# Side chains at the interface: a minibinder for a plasmid stabilization protein

The starting design is an 87-residue minibinder that rests an N-terminal loop and two helices against its target, a plasmid stabilization system protein from Methylobacteriaceae. All structures and binding outcomes here are computed predictions, not measurements.

Target sequence: MKLEISRRAARRLHEIADYIHRENPSAALHVQRTIRAAFALLATYPDAGRVVRPKLRRFVVPRLPYLIYYTVDETIDAVIIVTIRHAAQRRQN

Starting design: LRPYAGAYRGFDSKKDIIKFLENAYKDAQEQLAESIQSLKDYKAEVKRKGLDPNSKKTQSTLRRKKKAIFVLKQAMKQLLETLRALQ

A model of the two together, with the target as the first chain:
């Protein structure tokens, strides 16, 4: 399937990388690469994430405390990355 | 955990990290069981509807469902390795 990254998810990835980069630029790069690899994996195997709401799936990035929320839009043959949340983060709007 | 140490900031304690990883493992187990059932249901649908089991669409769907199972098994292995590394 095609991979589409929402503006929110792209902003979140940037924020995650910046947050880590302050203390460890090498770790920020590893985290960013690992999250992007998870996007590509979900585009190939969209059933890997758990359904948590109608048309919304969640995938825990292996070895990282990040949750990828995504949808599968069969009309355009795409996986759409909606957002990324940190597991320790309290709920936000 | 060392290459990803900055990513685990925000947890109050090592105990909370372990709880997150244990919950992630449980989520992966449940999703694995659902994925296995989804594969079985699809195979039954192919038979019931008389779909061509060798068609490009049927084979592509089978491959995706089987690979999702593999991905989940690998994720569970990585979660266990991470749990063990935390002592």
């Amino acid at each position: 399937m095609k991979l589409e990254i929402s503006r929110r998810a792209a902003r979140r990835l940037h924020e995650i990388a910046d947050y880590i980069h302050r203390e460890n630029p090498s770790a920020a790069l590893h985290v960013q690469r690992t999250i992007r690899a998870a996007f590509a994996l979900l585009a190939t195997y969209p059933d890997a994430g758990r359904v948590v709401r109608p048309k919304l799936r969640r995938f825990v990035v292996p070895r990282l405390p990040y949750l990828i929320y995504y949808t599968v839009d069969e009309t355009i043959d795409a996986v759409i990355i909606v957002t990324i949340r940190h597991a320790a983060q309290r709920r936000q709007n | 955990l060392r290459p990803y140490a900055g990513a685990y900031r925000g947890f109050d304690s090592k105990k909370d990290i372990i709880k997150f990883l244990e919950n992630a493992y449980k989520d992966a187990q449940e999703q694995l069981a659902e994925s296995i059932q989804s594969l079985k249901d699809y195979k039954a649908e192919v038979k019931r509807k008389g779909l061509d089991p060798n068609s490009k669409k049927t084979q592509s769907t089978l491959r995706r469902k089987k690979k999702a199972i593999f991905v989940l098994k690998q994720a569970m292995k990585q979660l266990l390795e991470t749990l063990r590394a935390l002592q």

The binder's loop, from Y4 to F11, reaches target residues including Y19, P65 and H86. On its first helix, F20 and A24 cover target V60, while D27, E30 and Q31 gather around target R50. Its second helix sets V71 against target L41 and Y45, and pairs E81 with target R63.

Each trial makes one replacement in the working design, the best variant so far.

## 1. R9D

With R9D, predicted binding to the target holds steady. Binder R9 lies against target Y19 and forms a salt bridge with E23, whereas aspartate only grazes Y19. The bridge therefore seems dispensable, and the working design is unchanged.

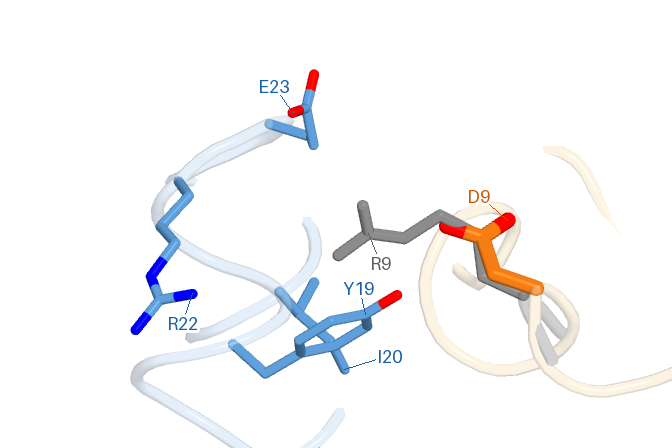
R9D, with the old side chain in gray, the new one in orange, and target Y19, I20, R22 and E23 in blue. Here and below, any dashes link polar atoms that lie close in one sampled model; some don't hold up in repeat predictions, and the text doesn't count them.

## 2. R9G

R9G in the binder is expected to lower affinity for the target. Glycine keeps no lasting contact. Since aspartate gives up nearly as much without penalty, the likelier cost is added flexibility in the loop. R9 stays.

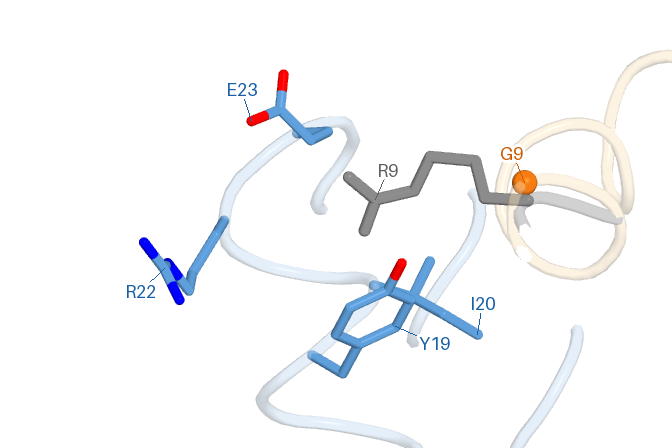
R9G beside target Y19, I20, R22 and E23.

## 3. A24D

The A24D variant is predicted to leave the binder far less able to bind the target. Alanine fits against target V60; with aspartate, no reliable binding arrangement emerges. Burying a charge against valine is probably costly, and A24 stays.

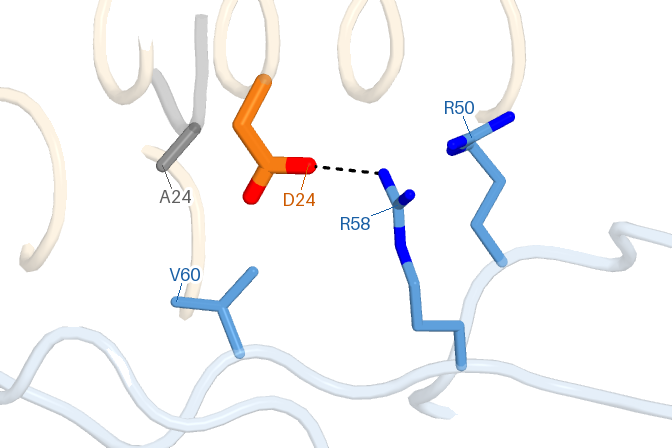
A24D with target R50, R58 and V60.

## 4. F20V

Introduced into the working design, F20V produces a large loss in modelled binding. The phenylalanine ring spans target V60, P65 and A87. The variant's placement is uncertain, but valine is presumably too short to cover this hydrophobic patch. F20 is retained.

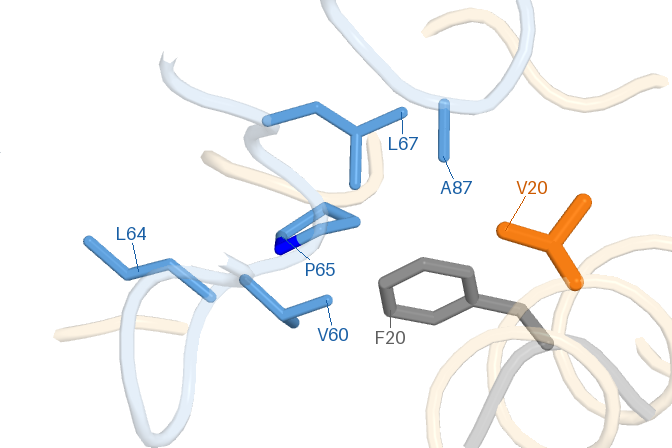
F20V among target V60, L64, P65, L67 and A87.

## 5. A7I

With A7I, computed binding drops sharply. Binder A7 nestles against target P65 and Y66 while its backbone hydrogen-bonds to H86. Isoleucine yields no dependable complex, perhaps because its branched side chain crowds this close fit. Alanine remains.

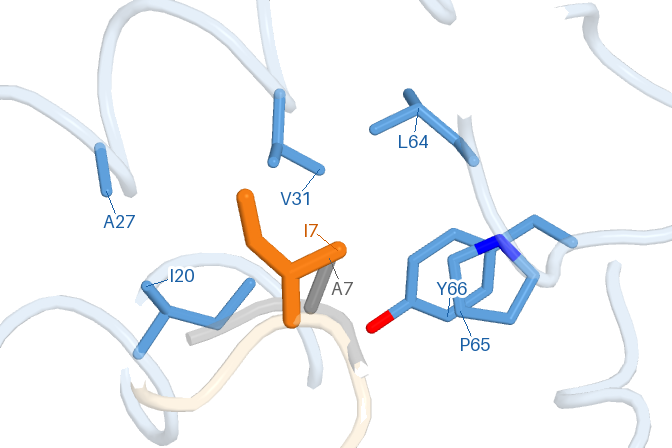
A7I near target I20, V31, P65 and Y66.

## 6. F11H

F11H is expected to lower affinity greatly. Binder F11 touches target P65, H86, A87 and A88, and the variant cannot be placed with confidence. Although aromatic, histidine is smaller and more polar, which likely suits this site poorly. F11 stays.

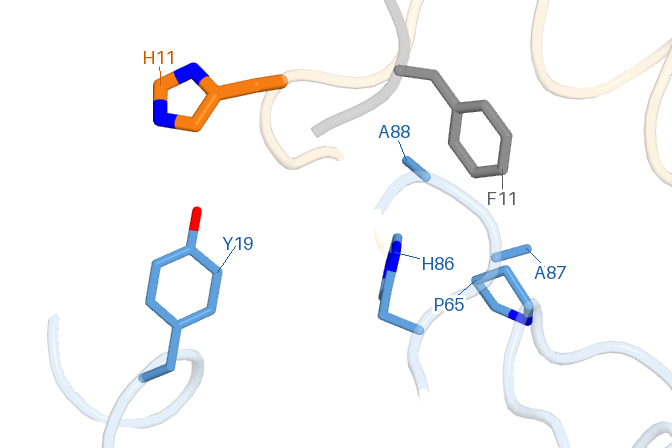
F11H overlaid on the earlier design's pose, with target P65, H86, A87 and A88.

## 7. V71K

The V71K variant is predicted to be much less able to bind. Valine meets target L41 and Y45, nonpolar surfaces that would probably offer little compensation for stripping water from lysine. No trustworthy arrangement shows where the lysine goes, and V71 is kept.

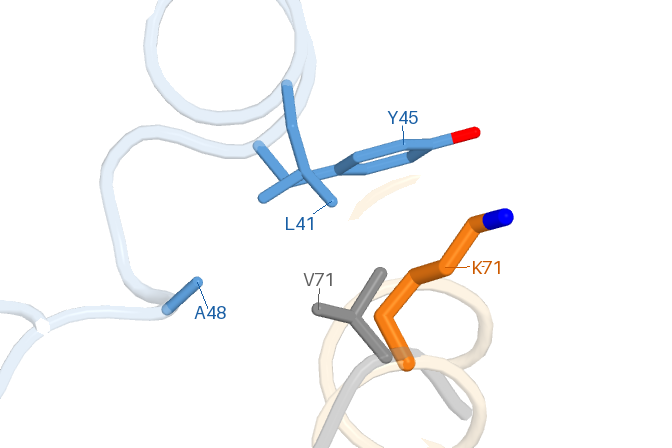
V71K facing target L41, Y45 and A48.

## 8. A24K

Placed in the working design, A24K produces a loss in predicted binding. Lysine still touches target V60 and adds hydrogen bonds to the backbone of V61, P62 and L64. New polar contacts also form elsewhere, but binder R9, F11 and F20 lose contact with target H86, A87 and V60, respectively.

Extra hydrogen bonds need not repay a disturbed fit. Together with A24D, this suggests a site suited to a small, uncharged side chain, so alanine stays.

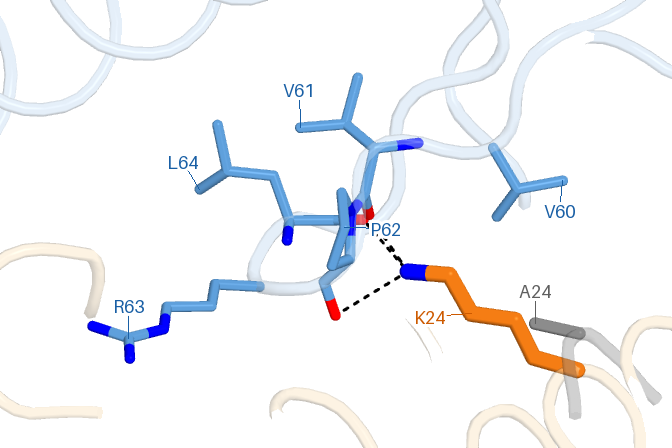
A24K alongside target V60 through L64.

## 9. Q31Y

With Q31Y, modelled binding rises substantially. Like glutamine, tyrosine lies against target G49 and R50 and hydrogen-bonds to the backbone of D47. It adds hydrogen bonds to target R57 and the G49 backbone, so its rigid ring plausibly fills the site while positioning a polar tip.

Elsewhere, binder E34 gains a salt bridge with target R50, and binder P3 and R64 settle against target H30 and D47, although binder F20 loses target V60. Q31Y joins the working design.

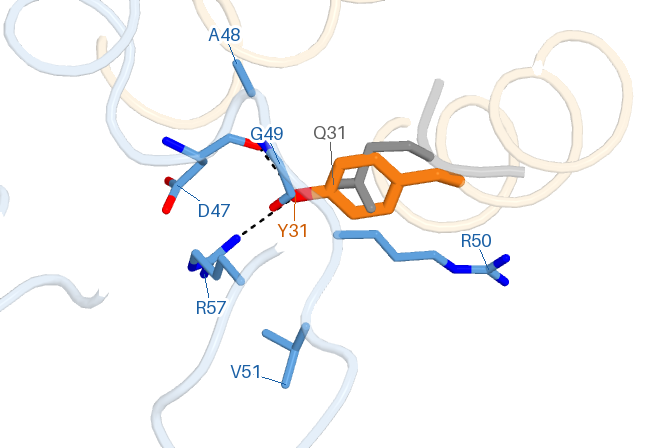
Q31Y with target D47, G49, R50 and R57.

## 10. L79M

L79M is expected to leave affinity about the same. Leucine has no consistent target contact here, while methionine reaches target V60. That extra touch apparently adds little, and the replacement is not carried forward.

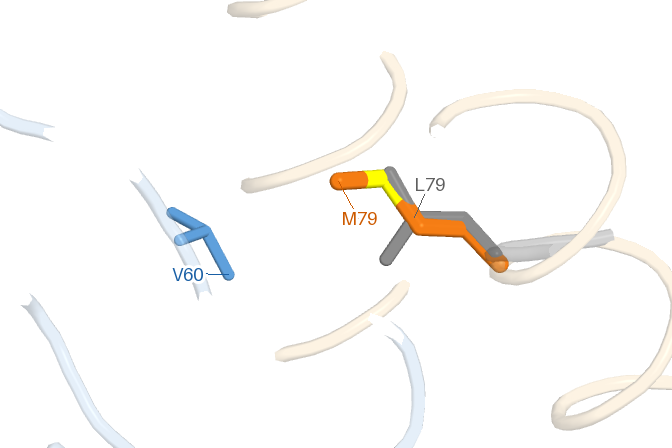
L79M next to target V60.

## 11. R9D

The R9D variant, now in a design carrying Y31, is predicted to be about as able to bind as the working design. A salt bridge with target E23 gives way to two neighboring negative charges. The contacts do not explain this tolerance, though water may screen the repulsion. R9 remains.

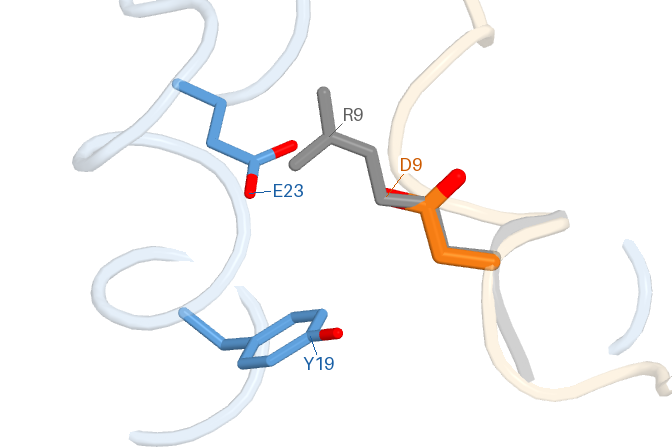
R9D near target Y19 and E23.

## 12. A68L

Introduced into the working design, A68L produces no net change in computed binding. Either side chain touches target D47. Binder Y31 loses its hydrogen bond to target G49, and binder R64 loses some contact with target D47 and E74. Leucine seems to be accommodated without benefit, so A68 stays.

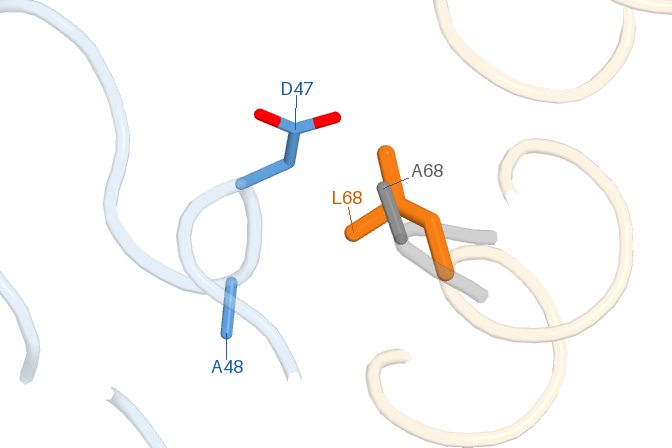
A68L beside target D47 and A48.

## 13. E34Y

With E34Y, predicted binding drops. Glutamate forms a salt bridge with target R50, whereas tyrosine finds no stable partner, and binder F20 also loses target L67. A negative charge probably serves better beside this arginine, and E34 is retained.

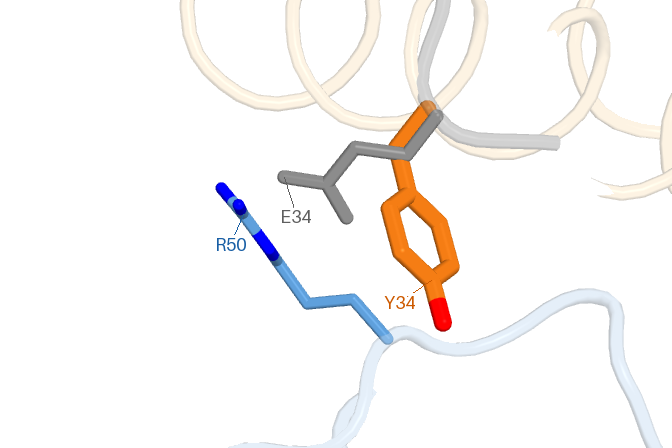
E34Y with target R50.

## 14. A68P

A68P is expected to lower affinity severely. Alanine rests on target D47, but the proline variant has no well-defined binding arrangement. Because leucine is tolerated, the likely problem is the backbone: proline lacks an amide hydrogen and can bend the binder's second helix. Alanine is kept.

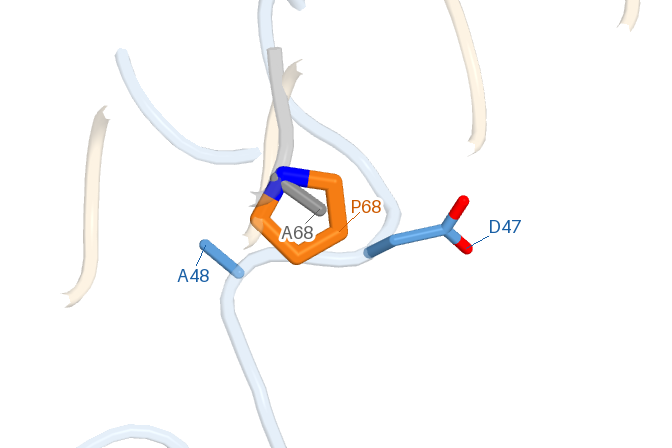
A68P overlaid on the earlier design's pose, with target D47 and A48.

## 15. R64K

The R64K variant is predicted to be less able to bind. Arginine lies along target P46 and D47 and forms salt bridges with D47 and E74. Lysine keeps the charge but sustains none of these contacts, suggesting that arginine's reach and broad guanidinium group matter. R64 stays.

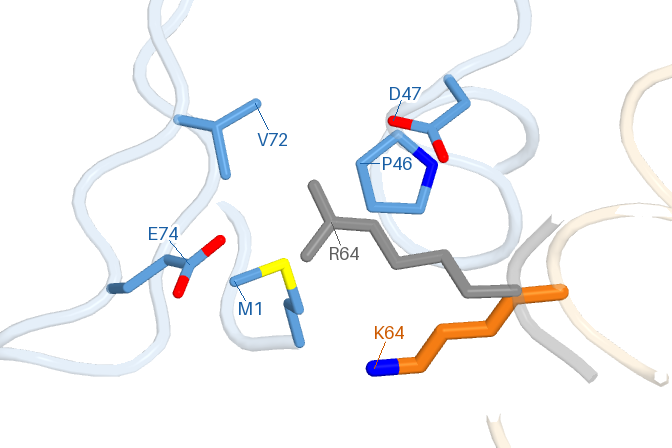
R64K among target P46, D47, V72 and E74.

## 16. L21F

Added to the working design, L21F produces a gain in modelled binding. Leucine makes no persistent target contact, while phenylalanine reaches target L64 and P65, probably extending the hydrophobic interface.

Binder F20, K67 and L79 gain contacts with target V60, T44 and P62, respectively, while binder Y4, A7 and Y8 give up some of theirs. L21F is carried forward.

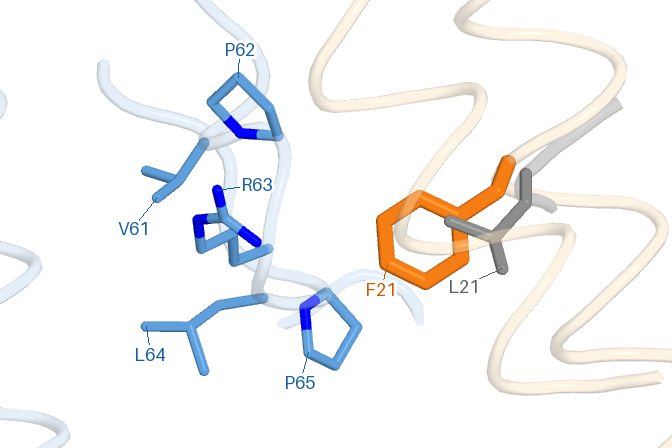
L21F alongside target V61 through P65.

## 17. L79I

With L79I, computed binding holds steady. Both side chains touch target P62. As with methionine earlier, the exact shape of the hydrophobic group seems unimportant, and L79 remains.

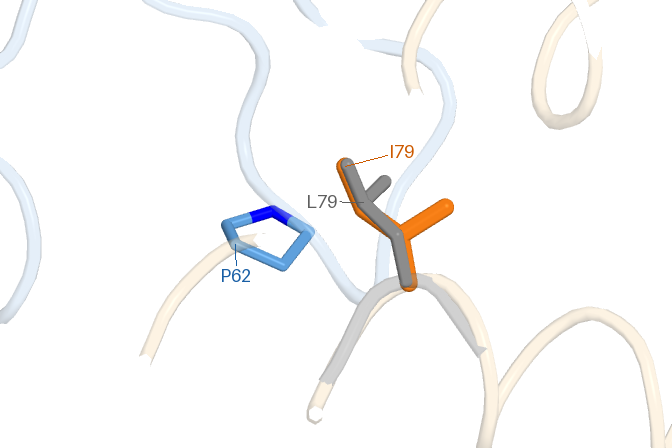
L79I next to target P62.

## The resulting design

The best design in the series carries Q31Y and L21F. It is predicted to bind far better than the starting design, with a confidently modelled interface.

Final design: LRPYAGAYRGFDSKKDIIKFFENAYKDAQEYLAESIQSLKDYKAEVKRKGLDPNSKKTQSTLRRKKKAIFVLKQAMKQLLETLRALQ

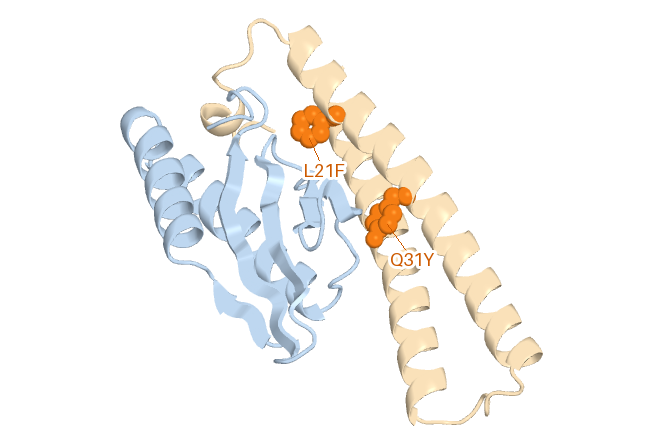
The whole final complex, with the target in pale blue, the binder in pale orange, and the Q31Y and L21F side chains as orange spheres.

## What this target wants from a binder

The predictions favor hydrophobic rings around target P65, supplied by binder F11, F20 and F21, with small side chains at binder positions 7 and 24. They also favor a nonpolar residue such as binder V71 against target L41 and Y45.

On the polar side, they favor binder Y31 between the target's D47–G49 backbone and R57, binder E34 beside target R50, and binder R64 bridging target D47 and E74. Binder positions 9, 68 and 79 allow some latitude.

The predictions argue against charge at binder positions 24 and 71, bulk at 7, smaller or more polar residues at 11 and 20, loss of the acid at 34, and lysine at 64. Even at tolerant positions, they favor avoiding residues that may unsettle the backbone: glycine at 9 and proline at 68.